The target is a Mor transcription activator family protein from Pasteurellaceae.

Target sequence: MGALILADVKKYLPEIVQDIAEIIGLENLENFLKQFGGVVFNFTKGKGYFPILEQTLGTELANKLQAYFSGEKNVYIPRCNVALRVLRNARIKADFDYYTQEQGLSARKTMLQLAPKYQLSDRALWQIIKDTR

Starting nanobody, numbered sequentially along the chain: QVQLVESGGGLAKPGGSLRLSCVATGTIISRFVSGWYRQAPGKDRELVAEIYRKGKPIYADSVKGRFTISRDDAKNAVYLQMSDLKSEDTAVYYCNIYNSLFGPGYEVNADYWGQGTRVTVSS

All structures and outcomes here come from computation, not from experimental measurement.

## Mutant 1

Lys56 to Tyr with Tyr106 to Phe has a strongly negative predicted binding outlook. No reliable complex emerges. In the starting design, our first reference, CDR2's Lys56 touches target Tyr68 and forms a salt bridge with Glu72, which tyrosine cannot replace. CDR3's Tyr106, against target Ala3, also loses its hydroxyl, so blame cannot be assigned.

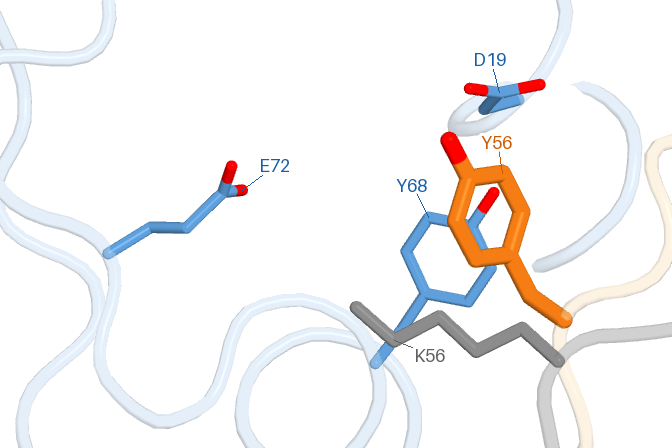
Lys56 to Tyr near target Asp19, Tyr68 and Glu72, with the old side chain gray, the new orange and the target blue. Only one of the repeated predictions is pictured each time, with dashes for its possible hydrogen bonds; some don't hold up in repeat predictions, and the text doesn't count them.

## Mutant 2

Basically, Ser34 to Ala with Arg53 to Ser leaves predicted binding about level. CDR1 position 34 makes no lasting contact either way. Ser53 removes a positive charge near target Lys10 and trades packing on Glu22 for an extra hydrogen bond. The pose shifts, gaining some CDR3 contacts and losing others. The reference stands.

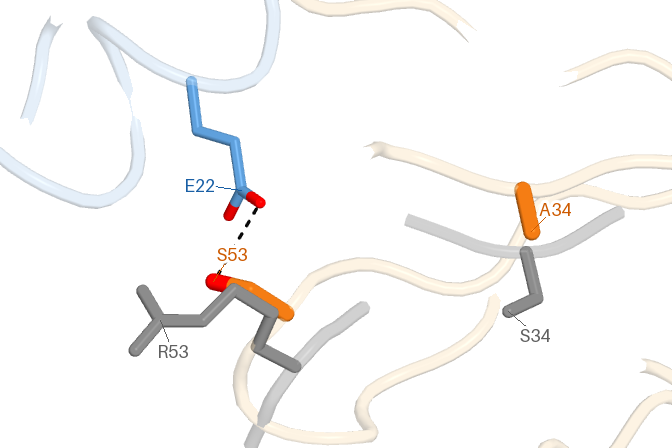
Arg53 to Ser and Ser34 to Ala, with target Glu22.

## Mutant 3

Arg53 to Lys, Lys54 to Leu and Leu101 to Phe yield a binder predicted to grip far less firmly than the reference. Its placement is uncertain. Losing Lys54's salt bridges to target Glu15 and Asp19 is a plausible cause, though position 53 beside Glu22 and position 101 against Leu6, Ala21 and Leu26 change too.

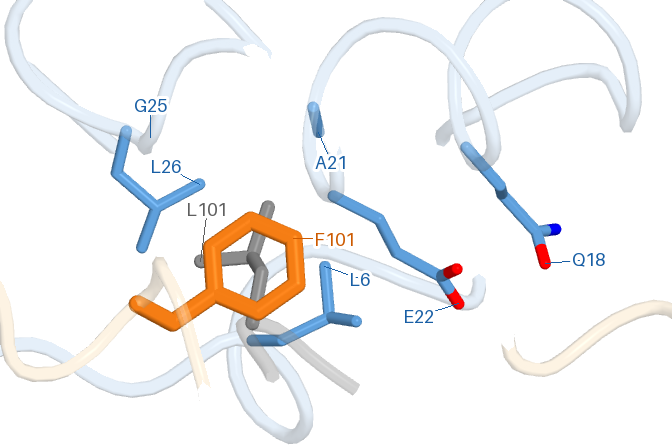
Leu101 to Phe near target Leu6, Ala21 and Leu26.

## Mutant 4

Following Phe102 to Leu and Gly103 to Leu, the modelled complex is more stable. Position 102 gives up its packing on target Leu6, while Leu103 reaches Leu26, Ala90 and Arg91, which glycine never engaged. Covering this nonpolar surface probably helps, but the pose also shifts, adding a backbone hydrogen bond between binder Ser100 and target Leu26. This becomes the reference.

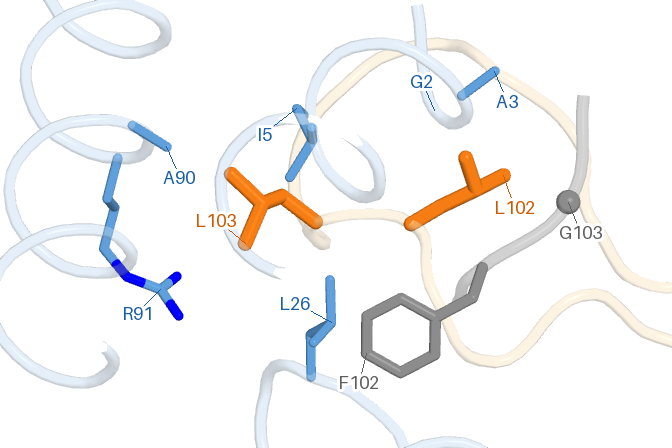
Phe102 to Leu and Gly103 to Leu near target Ala3, Leu26 and Arg91, with the old binder laid onto the new pose.

## Mutant 5

For Tyr52 to Glu, Leu102 to Tyr and Leu103 to Glu, the computed binding outlook is very poor. No dependable pose is found. CDR2's Tyr52 had rested on target Glu22, Ile23 and Tyr68. Glutamate there might repel Glu22, and glutamate at 103 would bring charge against the target's nonpolar Leu26.

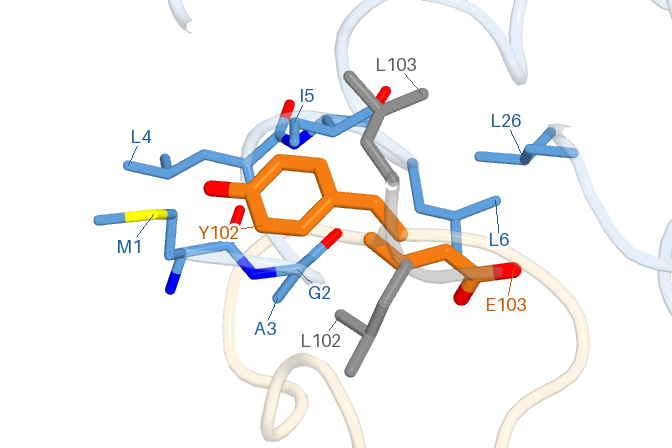
Leu102 to Tyr and Leu103 to Glu, laid onto the earlier pose near target Ala3, Ile5 and Leu26.

## Mutant 6

Basically, Glu50 to Trp, Leu102 to Tyr and Leu103 to Trp push predicted binding sharply downward. The binder finds no convincing position. CDR2 loses the salt bridge from Glu50 to target Lys64, and three large aromatic groups may be hard to accommodate.

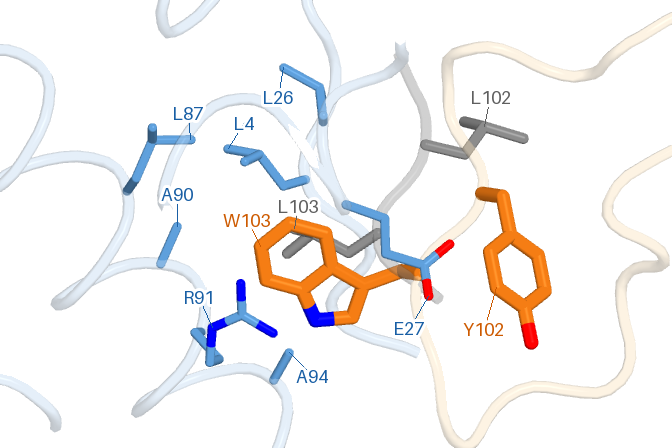
Leu103 to Trp and Leu102 to Tyr near target Leu26, Ala90 and Arg91.

## Mutant 7

Tyr52 to Val, Lys56 to His and Leu103 to Tyr yield a much weaker expected grip. The pose is unresolved. Both Tyr52 and Lys56 had touched target Tyr68, and their shorter replacements may not reach it. Tyrosine at 103 could also crowd target Leu26.

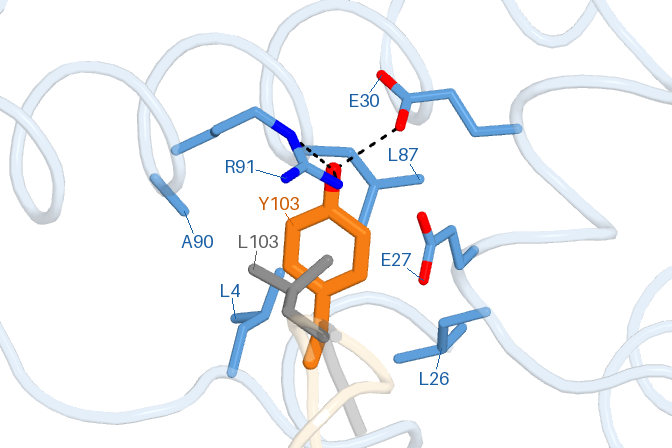
Leu103 to Tyr near target Leu26, Ala90 and Arg91.

## Mutant 8

Following Lys54 to Gly and Tyr106 to Asn, the predicted complex is less stable. Neither new residue keeps a consistent contact. Gone are Lys54's salt bridges to target Glu15 and Asp19, and Tyr106's hydrogen bonds and packing, which in this reference involve target Ala94, Asp95 and Tyr98. Either loss could explain the decline.

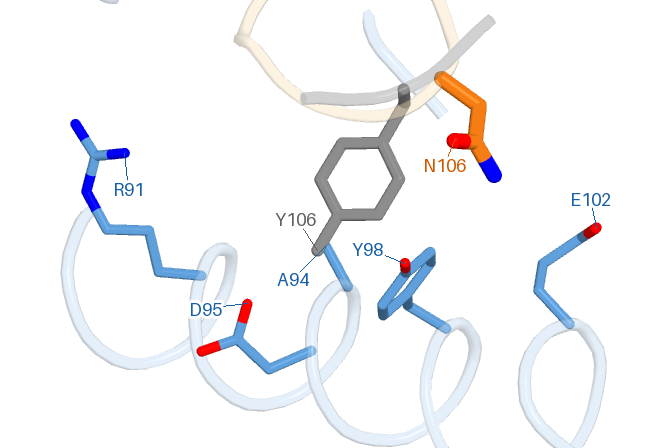
Tyr106 to Asn near target Ala94, Asp95 and Tyr98.

## Mutant 9

Ser100 to Gly with Leu102 to Gln has a roughly neutral predicted binding outlook. Glycine drops serine's contacts with target Glu22 but keeps the backbone hydrogen bond to Leu26, which needs no side chain. Position 102 only grazes the target either way, which may explain its tolerance. The reference is unchanged.

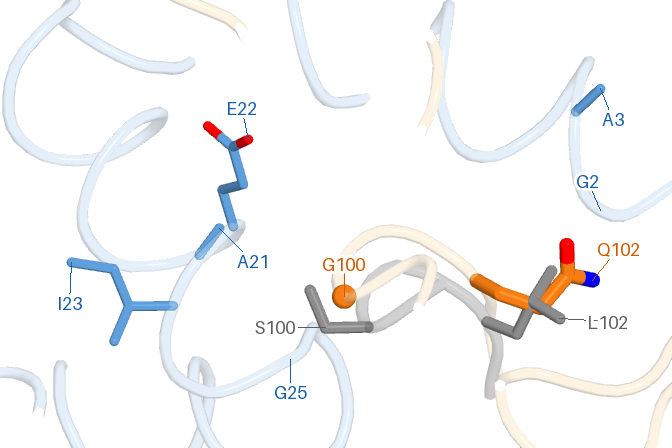
Ser100 to Gly and Leu102 to Gln near target Ala3, Glu22 and Gly25.

## Mutant 10

Basically, Val33 to Tyr, Ser100 to Leu and Tyr106 to Thr send computed binding steeply downward. No credible arrangement appears. Binder Val33 and Ser100 both lie against target Glu22, where larger residues may not fit, and threonine probably cannot span Tyr106's distance to target Asp95.

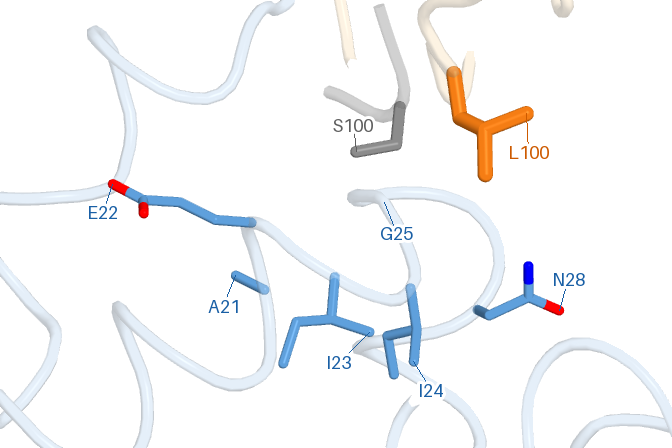
Ser100 to Leu near target Ala21, Glu22 and Gly25.

## Mutant 11

Tyr98 to Arg, Leu101 to Phe and Val108 to Gly yield a binder predicted to grip more firmly. Arg98 exchanges tyrosine's hydrogen bond with target Lys64 for bonds to the backbone of Glu22 and Ile23, despite bringing like charge near Lys64. Phe101 keeps leucine's contacts and adds target Lys10, while position 108 loses only a glancing touch. All three enter the reference, and Phe101 alone seems unlikely to explain mutant 3.

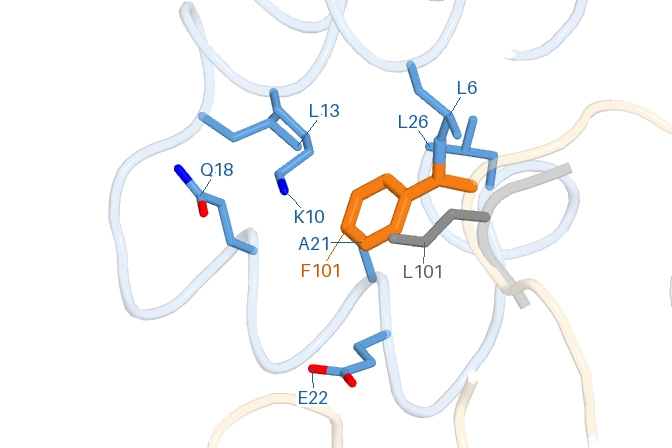
Leu101 to Phe near target Leu6, Lys10, Ala21 and Leu26.

## Mutant 12

Following Arg53 to Ser and Ser100 to Gly, the modelled complex is about equally stable. Ser53 replaces a salt bridge to target Glu22 with a hydrogen bond and removes the charge near Lys10, effects that may cancel. Gly100 again preserves the backbone bond to target Leu26. Neither is retained.

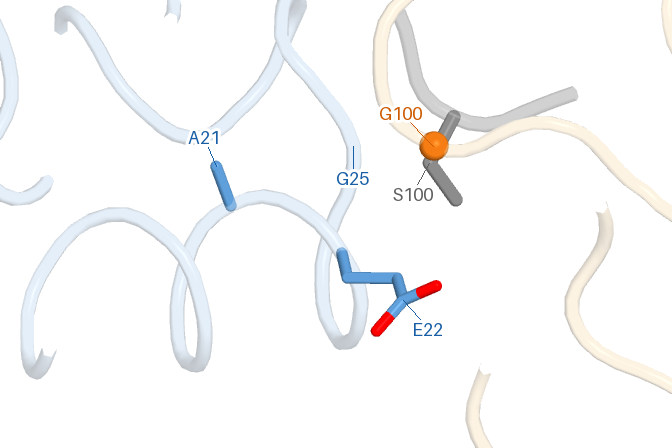
Ser100 to Gly near target Ala21, Glu22 and Gly25.

## Mutant 13

With Tyr52 to Phe, Ile58 to Thr and Phe101 to Leu, the predicted binding outlook is strongly negative. No pose is trustworthy. Leu101 served in earlier references, so suspicion falls more on CDR2, where position 52 loses its hydroxyl and threonine offers less nonpolar surface than Ile58 laid against target Lys64, Ala67 and Tyr68.

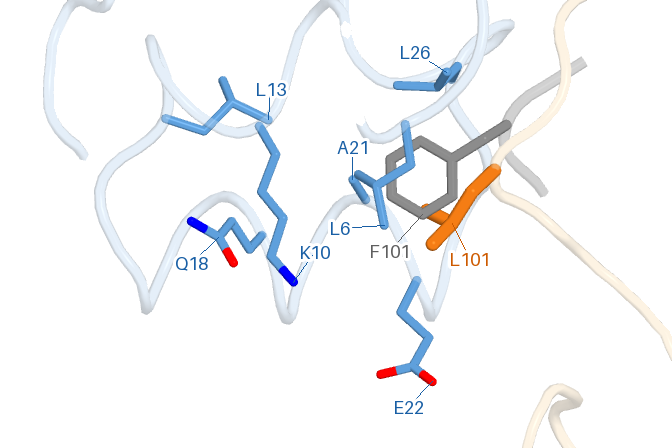
Phe101 to Leu near target Leu6, Lys10, Ala21 and Leu26.

## Mutant 14

Basically, Arg53 to Ser with Glu107 to Gly pushes predicted binding upward. Ser53 again hydrogen-bonds to target Glu22, and position 107 merely brushes the target's N-terminus before and after. Binder Lys56 regains its salt bridge to target Glu72, and CDR3's packing rearranges. Since earlier Ser53 mutants were neutral, glycine may help by letting the loop adjust, though it is never tested alone. This is the new reference.

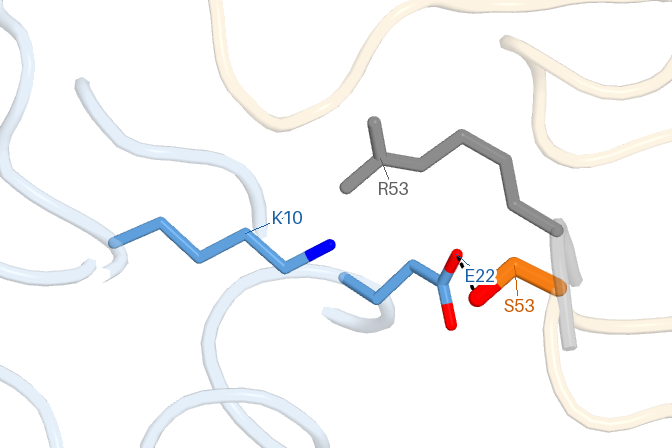
Arg53 to Ser near target Lys10 and Glu22.

## Mutant 15

Val33 to Thr, Tyr52 to Gly and Tyr106 to Gln yield a far looser predicted grip. The binder has no assured placement. Two aromatic rings vanish, one from target Glu22, Ile23 and Tyr68, the other from target Asp95 and Tyr98. That probably matters more than making Val33 polar.

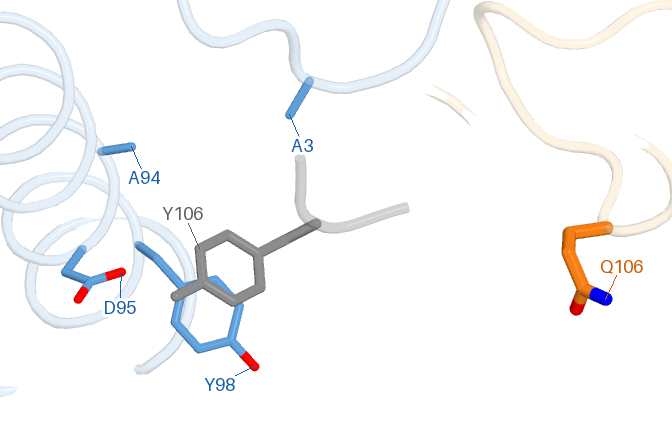
Tyr106 to Gln, laid onto the earlier pose near target Ala94, Asp95 and Tyr98.

## Mutant 16

Following Lys54 to Tyr, Arg98 to Gln and Leu103 to Val, the computed complex is much less stable. Its geometry is unsettled. The binder loses two positive charges, which had engaged target Glu15 and Asp19 and the backbone of Glu22 and Ile23. Valine may also fall short of target Ile5, Leu26 and Arg91.

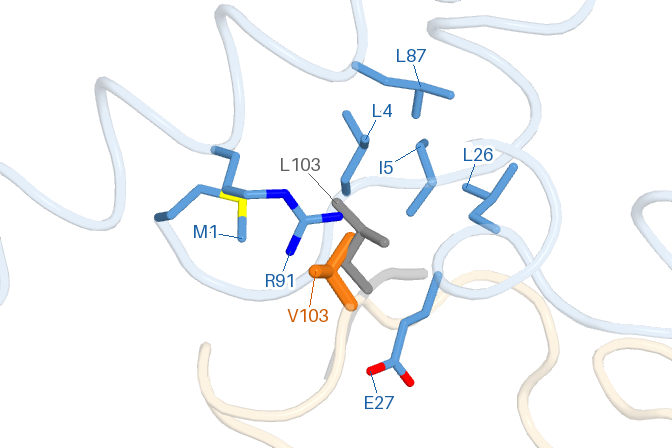
Leu103 to Val near target Ile5, Leu26 and Arg91.

## Mutant 17

Arg98 to Tyr with Gly107 to Glu has a negative predicted binding outlook. The restored tyrosine only skims target Glu22 and Ile23, without arginine's bonds to their backbone, and Glu107 finds no regular partner. Among other changes, Lys56 loses its bridge to target Glu72. Both reversions undo parts of earlier gains, so either may be responsible.

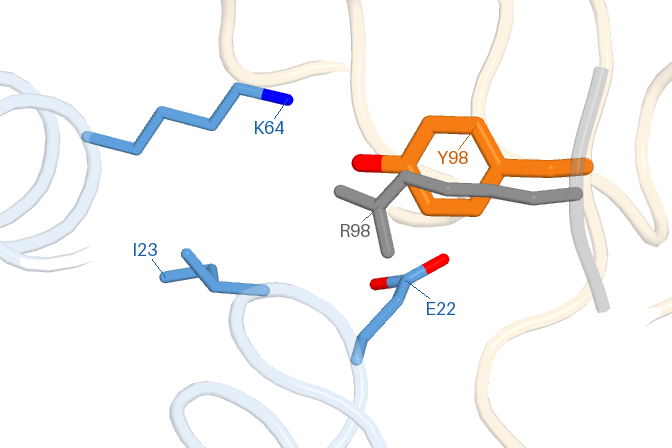
Arg98 to Tyr near target Glu22, Ile23 and Lys64.

## Mutant 18

Basically, Ser53 to Tyr with Leu103 to Met moves expected binding downward. Tyr53 packs on target Glu22 but lacks serine's side-chain hydrogen bond. Met103 keeps target Leu26 and gains Leu4, yet leaves Ile5 and Arg91, suggesting that branched leucine fits this patch better. Binder Tyr106 also slips off target Tyr98.

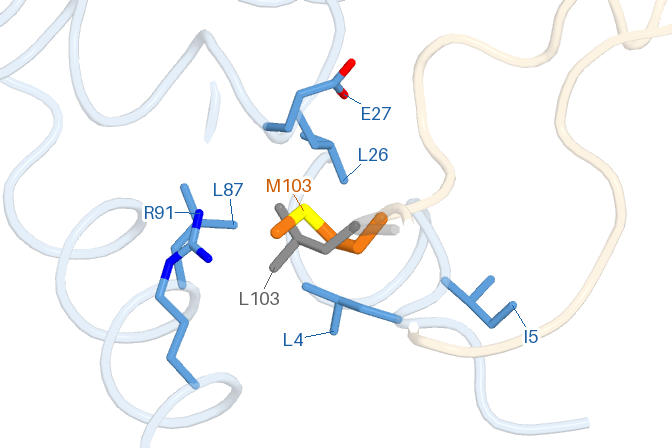
Leu103 to Met near target Leu4, Ile5, Leu26 and Arg91.

## What the predictions favor

Mutant 14 is the best design, with predicted binding far above the start and a moderately confident interface. It combines Ser53, Arg98, Phe101, Leu102, Leu103, Gly107 and Gly108.

Final sequence: QVQLVESGGGLAKPGGSLRLSCVATGTIISRFVSGWYRQAPGKDRELVAEIYSKGKPIYADSVKGRFTISRDDAKNAVYLQMSDLKSEDTAVYYCNIRNSFLLPGYGGNADYWGQGTRVTVSS

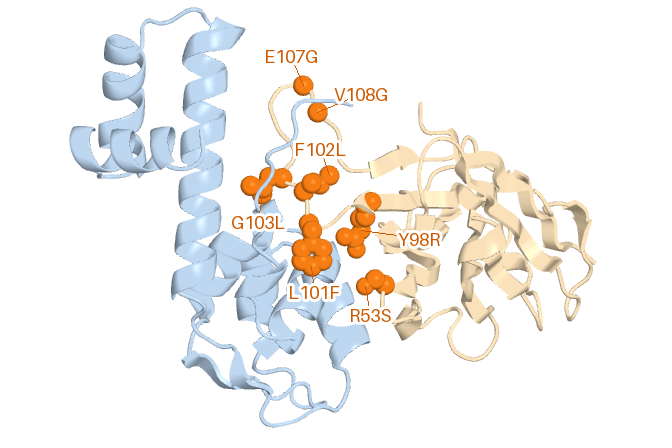
The final complex, with the target pale blue, the binder pale orange and side chains differing from the start as orange spheres.

Because mutations came in groups, individual preferences are inferences. In CDR2, the predictions favor complementary charges: Glu50 for target Lys64, Lys54 for Glu15 and Asp19, and Lys56 for Glu72. They also favor Tyr52 and Ile58 packed around target Tyr68.

In CDR3, they favor Arg98 donating hydrogen bonds to the backbone of target Glu22 and Ile23, hydrophobic Phe101 and Leu103 against target Leu26, and Tyr106 reaching target Asp95 and Tyr98. Serine suits position 53, serine or glycine suits 100, and glycines at 107 and 108 may help the loop settle.

The changes to avoid are removing the CDR2 charges, replacing Tyr52 or Tyr106, adding bulk at 33 or 100, and putting a charged or aromatic side chain at 103.